Researcher: The binder covers an alanine-rich helix edged with aspartates, and the strands beside it, on a SnoaL-like domain-containing protein from Actinomycetes.

The target is: MSTGTDDRAAIAAGIDDLYDAFLAGDRQRFDSHLHADVTTWETHLPGPLRTRAELDTYRDRRDAAGARPKLAVLAATDLRVDVWDDTAVARYVLVAEPKDGPAQHSRVTDVLRRTADGWRIVHHHSELLVPATA

The starting minibinder, of 90 residues, is: GIRQITLIIAKDKKGKYFLYLKIRDENGKVIKRIKPGEATEEEVEEVIEEVEEVIEENKEDVYPAEVYVEIYEEDGEFFFYLTMLFRKRQ

Computed backbone of the complex, before any changes:
Amino acid sequence: MSTGTDDRAAIAAGIDDLYDAFLAGDRQRFDSHLHADVTTWETHLPGPLRTRAELDTYRDRRDAAGARPKLAVLAATDLRVDVWDDTAVARYVLVAEPKDGPAQHSRVTDVLRRTADGWRIVHHHSELLVPATA
Amino acid sequence: GIRQITLIIAKDKKGKYFLYLKIRDENGKVIKRIKPGEATEEEVEEVIEEVEEVIEENKEDVYPAEVYVEIYEEDGEFFFYLTMLFRKRQ
Repeated sequence: MSTGTDDRAAIAAGIDDLYDAFLAGDRQRFDSHLHADVTTWETHLPGPLRTRAELDTYRDRRDAAGARPKLAVLAATDLRVDVWDDTAVARYVLVAEPKDGPAQHSRVTDVLRRTADGWRIVHHHSELLVPATA
Repeated sequence: GIRQITLIIAKDKKGKYFLYLKIRDENGKVIKRIKPGEATEEEVEEVIEEVEEVIEENKEDVYPAEVYVEIYEEDGEFFFYLTMLFRKRQ
């Protein structure tokens, strides 16, 4: 029987691998962390991506347009994971730093479900944070 | 120089450790990786020492601009998650 600590560690490592896959341009590895029914809500999108197919279409268009971001850093920080049986919530700040620009910080909530092949993200919500003014 | 360190250490109620490490250099290349999984206490101790050495070896070139630590401890279990993001010294 898995403990909550094992699940927290697996989820945290999986989230790190998710963003590592993005930096590597490895869409198959990125998608291995997603549930088939994943939904995505992000500040910069005109609306939520309600299905996996909508996510696929968005990414296909972005990539075809050459609009894939060029990042030096894409990392989950300040991560907290809570686990309840087969459901988990990961809360973190995603740091996205372009190679030629200032870092952006987003507050992220991922909802995950346990599957036979591991934990999978079923919902991703990202809110871009406005930098504090000094 | 180095750009990012991600270190996860966890210990379950049976005393079994989980270990994950990733270190990226300034070009985004992963220069050290320990796949997530079971580890011995000795391996965990060795990795902690290695991380400390890597930080020390790079301190003239980079500084830890952002450091995040998440710690959870309950009933003999613990979970430690470290993310360090480095920037080049001017």

Modeller: Its strands lie across that surface. All structures and effects here come from computation, not experiment.

Researcher: What does Y72W/E77Y do? The binder's loop residue Tyr72 rests on target Arg8, and its Glu77 hydrogen-bonds to target Thr5.

Modeller: Predicted binding is about the same, so the start remains the current lead. The new rings touch the same partners without the hydrogen bond, which seems dispensable here.

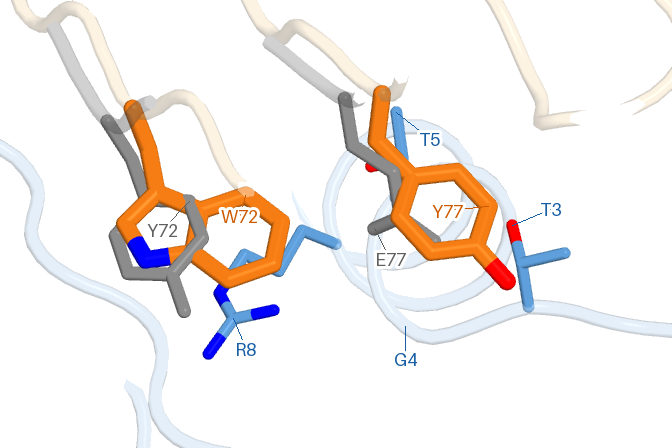
Y72W/E77Y near target Thr5 and Arg8, with old side chains gray, new ones orange and target residues blue. Each close-up shows one of several predicted models, with close polar atoms joined by dashes; only those that persist from model to model count as bonds in the text.

Researcher: And R24E? In the binder's second strand, Arg24 forms a salt bridge with target Asp20 and touches Leu23.

Modeller: It is predicted to impair binding greatly. Glutamate faces Asp20 with like charge, so repulsion is the likely cause. Binder Lys22 also loses its bridge there, although Arg33 gains one.

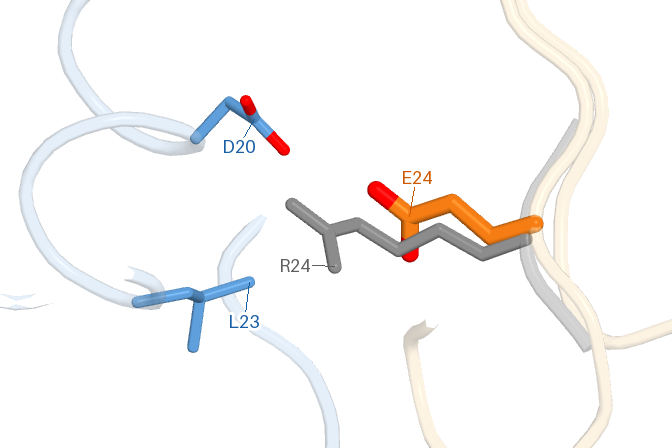
R24E beside target Asp20 and Leu23.

Researcher: What about I8E/F78L? Binder Ile8, in the first strand, covers target Ala9, Ala12 and Ala13, while binder Phe78 grazes target Thr5.

Modeller: This candidate is predicted to impair binding. Leucine remains peripheral, glutamate reaches only Ala9, and binder Thr6 loses target Asp16. A charge probably suits the alanine patch poorly, though neither mutation is isolated.

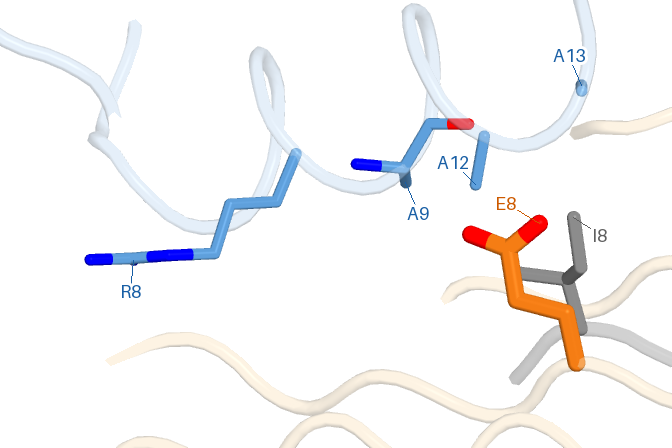
I8E with target Ala9, Ala12 and Ala13.

Researcher: D12N changes a first-strand aspartate lying close to target Asp6. How does it fare?

Modeller: It is predicted to improve binding and becomes the current lead. Asparagine touches Asp6 and hydrogen-bonds to it, plausibly turning repulsion into attraction with little change in size.

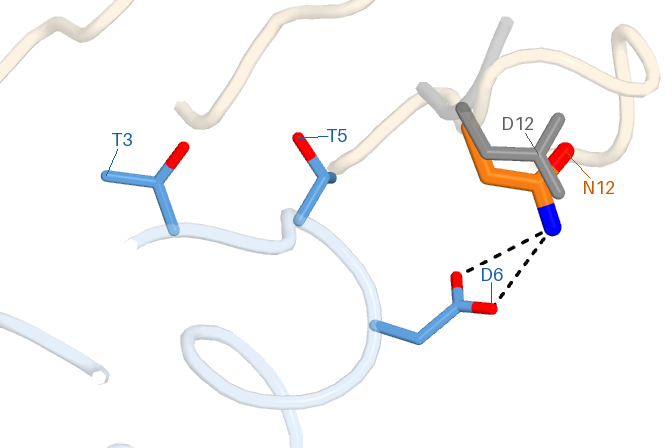
D12N near target Thr3, Thr5 and Asp6.

Researcher: And P64S/E66S, in the fourth strand? Binder Pro64 has no steady partner, and Glu66 only brushes target Val95 and His105.

Modeller: The pair is predicted to improve binding and joins D12N in the current lead. Binder Ser66 hydrogen-bonds to the backbone of target Asp78, while binder Tyr63 and Tyr68 gain hydrogen bonds to target Glu97 and Arg8, respectively. The serines may let this strand settle differently.

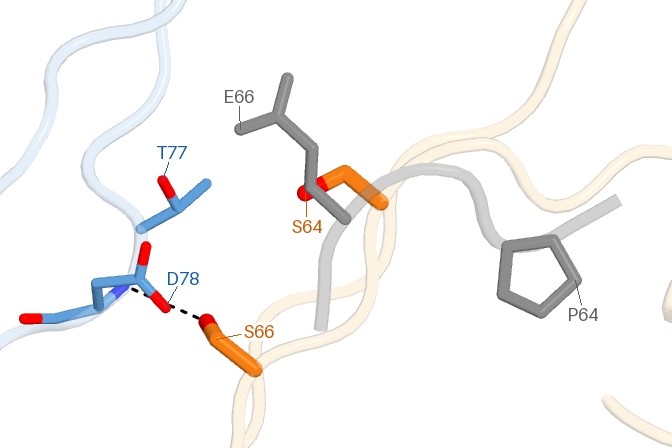
P64S/E66S by target Thr77 and Asp78, with the old binder overlaid on the new pose.

Researcher: Binder Glu70, on that strand, now forms a salt bridge with target Arg8. What happens with E70Y?

Modeller: The mutation is predicted to impair binding. Tyrosine lies against target Arg80 instead, and binder Tyr63 and Ser66 lose their hydrogen bonds. The ring apparently cannot repay those losses and the missing bridge.

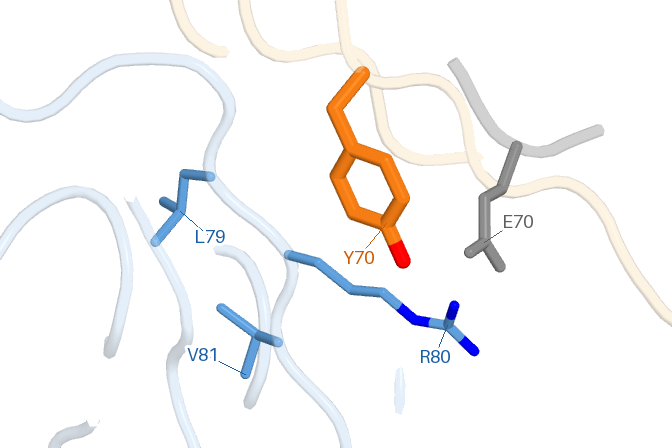
E70Y near target Leu79, Arg80 and Val81, with the old binder overlaid on the new pose.

Researcher: How about R3P/F79V? Binder Arg3 touches target Val73 and pairs with Glu97. Binder Phe79, in the fifth strand, covers target Arg8 and Ala9.

Modeller: Together they are predicted to impair binding. Proline makes no lasting contact, and valine sits against target Thr5 and Arg8. Losing the arginine's bridge or putting proline in a strand could be responsible, but valine may contribute.

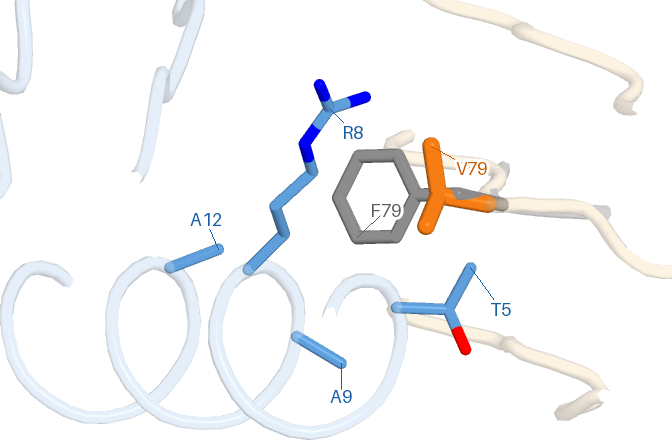
F79V among target Thr5, Arg8, Ala9 and Ala12.

Researcher: And Y68W? Binder Tyr68 lies on target Leu79 and Arg80, hydrogen-bonding to Arg8 and the Val81 backbone.

Modeller: Tryptophan is predicted to impair binding. It moves to target Thr77 and Asp78 without those bonds, and binder Ser66 loses Asp78. The larger ring may disturb the strand's fit.

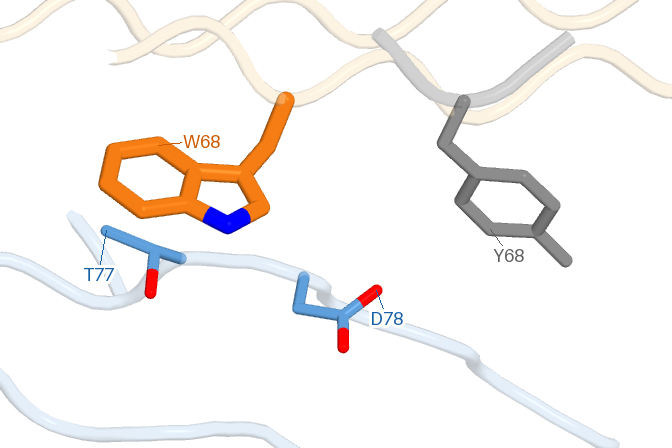
Y68W by target Thr77 and Asp78, with the old binder overlaid on the new pose.

Researcher: G28M replaces a loop glycine that skims target Ala72. What follows?

Modeller: It is predicted to impair binding, even though methionine adds packing against target Leu71 and Ala72. The contacts don't explain this; perhaps the loop needs glycine's flexibility.

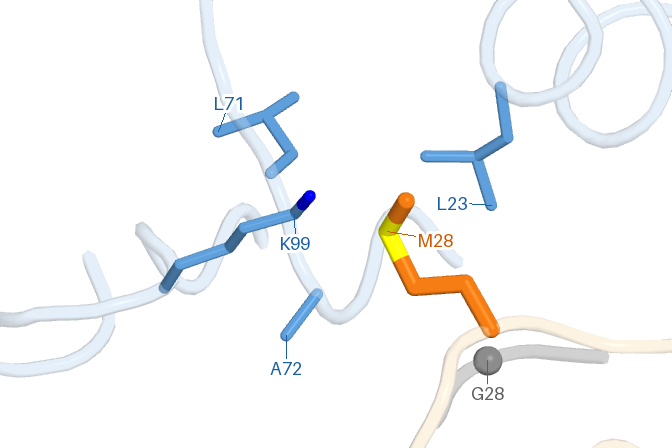
G28M near target Leu71 and Ala72.

Researcher: What of Y68R/F79Y? The binder's tyrosine reaches target Arg8 and Leu79 through Val81, and its phenylalanine meets target Arg8 and Ala9.

Modeller: Binding is predicted to stay level, so the current lead stands. The new tyrosine keeps phenylalanine's partners, while arginine leans on target Arg80 despite their like charges. Both may be tolerated, or their effects may cancel.

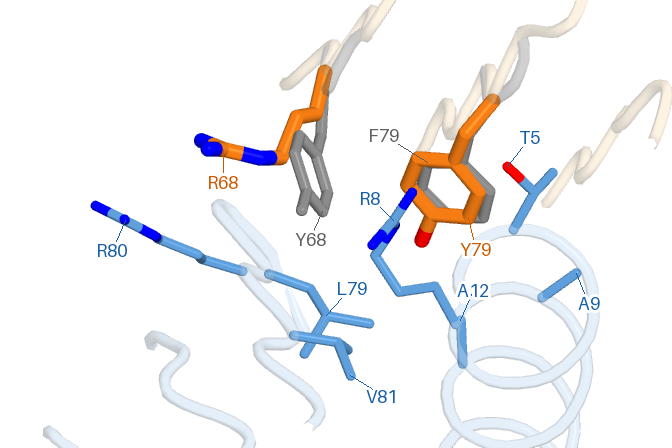
Y68R/F79Y with target Arg8, Ala9 and Arg80.

Researcher: And I8F/Y81L? Binder Ile8 covers the alanine patch. Binder Tyr81, in the fifth strand, touches target Ala12 and Leu79 and hydrogen-bonds to the Ala76 backbone.

Modeller: This candidate is predicted to impair binding severely. Phenylalanine misses target Ala9, and leucine keeps only Leu79. A poorer fit on the helix and the missing hydroxyl could both matter.

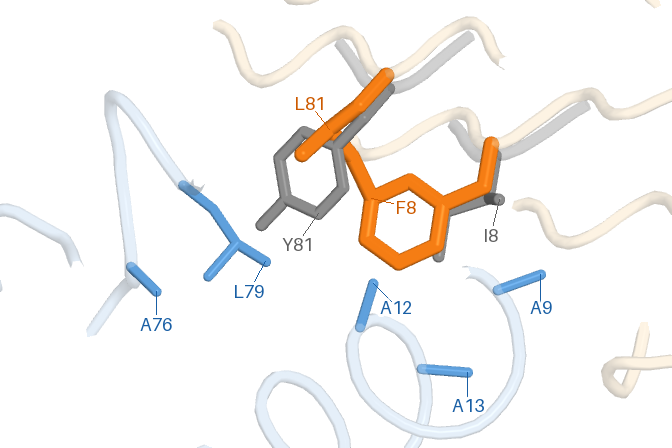
I8F/Y81L against target Ala9, Ala12, Ala13, Ala76 and Leu79.

Researcher: R3K/A10L alters the first strand, where binder Arg3 meets target Val73 and Glu97, and binder Ala10 hardly reaches target Thr5 and Ala9. The result?

Modeller: A large impairment of binding is predicted. Lysine preserves arginine's contacts, while leucine presses against target Thr5, Asp6 and Ala9, and binder Asn12 loses its packing on Asp6. Crowding by leucine is plausible, though not isolated.

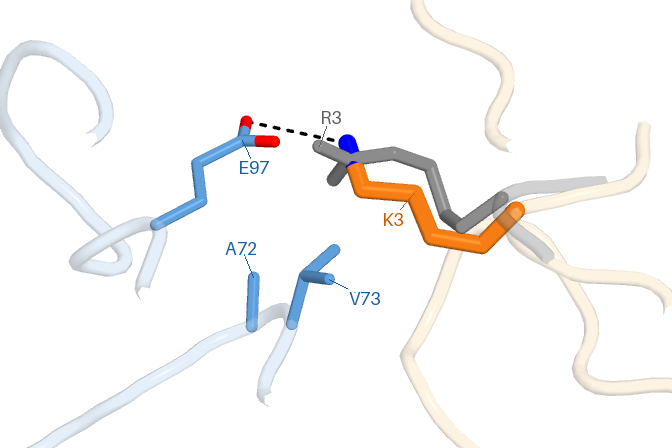
R3K near target Val73 and Glu97.

Researcher: What about K11Y, where the binder's first-strand lysine grazes target Thr5?

Modeller: Predicted binding hardly shifts, and the mutation isn't kept. Tyrosine is equally peripheral, which probably explains it.

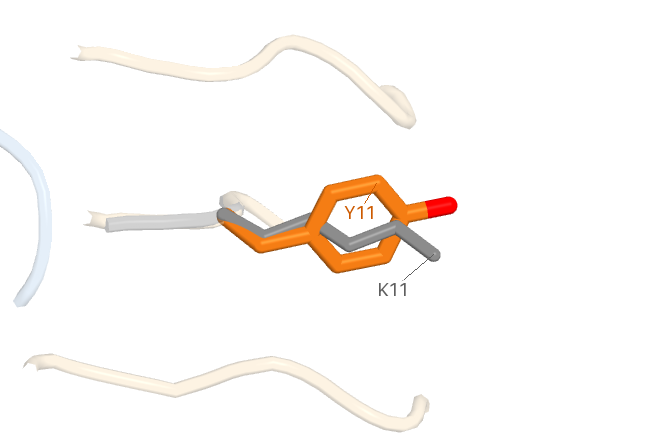
K11Y, with no target residue near enough to draw.

Researcher: And F18Y/L85E? Binder Phe18, in the second strand, sits on target Ala9 and Ala13. Binder Leu85, in the fifth, contacts target Val73, Thr77 and Val95.

Modeller: They are predicted to impair binding sharply. No reliable bound arrangement emerges, so the new contacts are unknown. A charge against the valines is a reasonable suspect, but the added hydroxyl could also hurt.

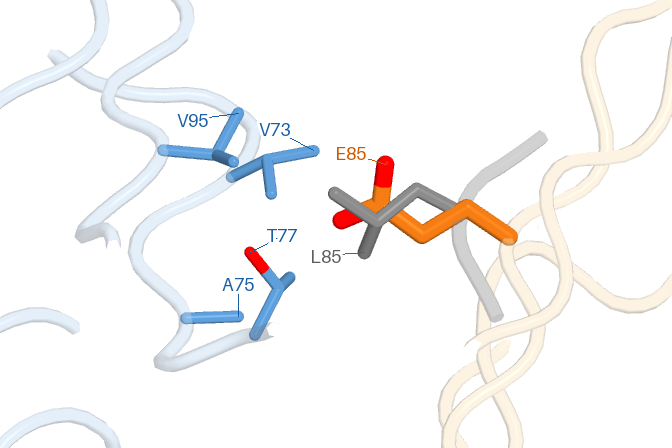
L85E with target Val73, Ala75, Thr77 and Val95.

Researcher: How does K14V/F79E do? The binder's loop residue Lys14 brushes target Met1, and its Phe79 rests on target Arg8 and Ala9.

Modeller: The pair is predicted to improve binding and enters the current lead. Valine has no stable contact, while glutamate touches target Thr5 and forms a salt bridge with Arg8, whose bond to binder Tyr68 disappears. Binder Tyr81 gains a hydrogen bond to the target's Ala9 backbone. Charge pairing may help, although the two mutations aren't separated.

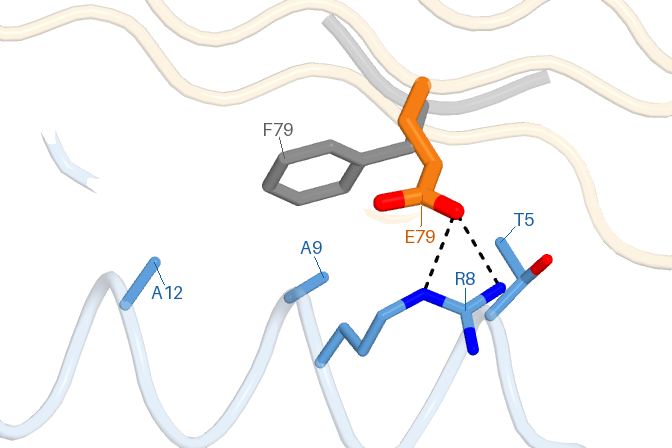
F79E beside target Thr5, Arg8, Ala9 and Ala12.

Researcher: And I8Y/Y68Q? Binder Ile8 still covers the alanines, and binder Tyr68 now rests on target Arg80.

Modeller: This combination is predicted to impair binding greatly. The new tyrosine misses target Ala13, glutamine hydrogen-bonds to target Asp78, and binder Gln4 and Thr6 lose their bonds to target Asp16. An oversized ring may displace the first strand, though glutamine's share is unknown.

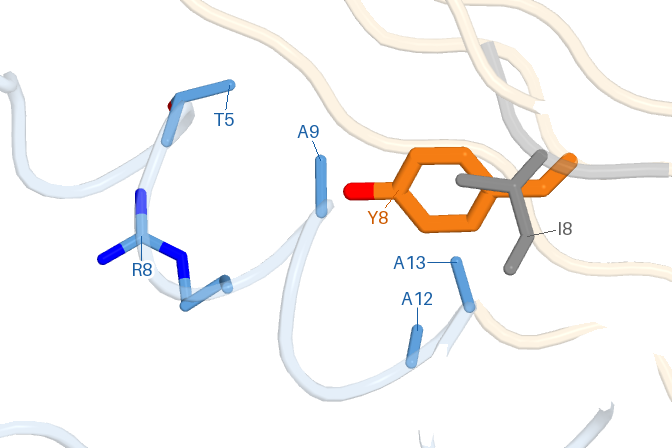
I8Y near target Ala9, Ala12 and Ala13.

Researcher: Which candidate ranks highest overall?

Modeller: The one carrying D12N/K14V/P64S/E66S/F79E, predicted to bind far better than the start: GIRQITLIIAKNKVGKYFLYLKIRDENGKVIKRIKPGEATEEEVEEVIEEVEEVIEENKEDVYSASVYVEIYEEDGEFEFYLTMLFRKRQ

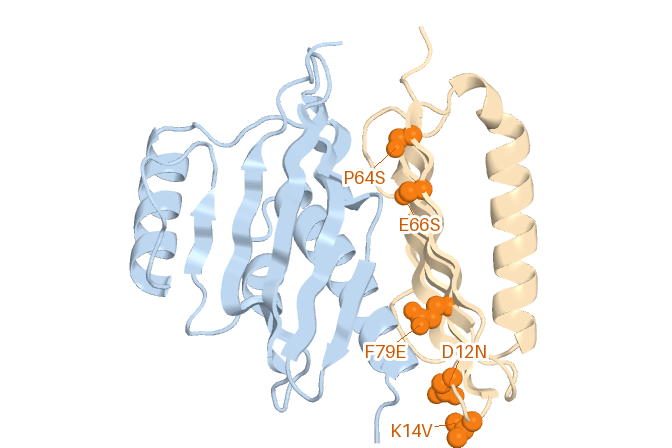
The final complex, with the target pale blue, the binder pale orange and side chains differing from the start as orange spheres.

Researcher: So what does this target want from a binder?

Modeller: The predictions favor nonpolar side chains on its nonpolar patches: binder Ile8 and Phe18 on the helix alanines, and binder Leu85 on target Val73 and Val95. Binder Tyr81 adds packing and a backbone hydrogen bond. The evidence for these comes from paired mutations.

Around them, the predictions favor complementary polar groups: binder Lys22 and Arg24 toward target Asp16 and Asp20, binder Arg3 toward target Glu97, neutral binder Asn12 beside target Asp6, and binder Glu79 toward target Arg8. They also favor serines at binder positions 64 and 66, and keeping its Gly28 and Glu70.

They disfavor acids facing the target's aspartates and tryptophan at binder position 68. Less certainly, they also disfavor charge or aromatic rings at binder position 8, bulk at 10, proline at 3 and charge at 85.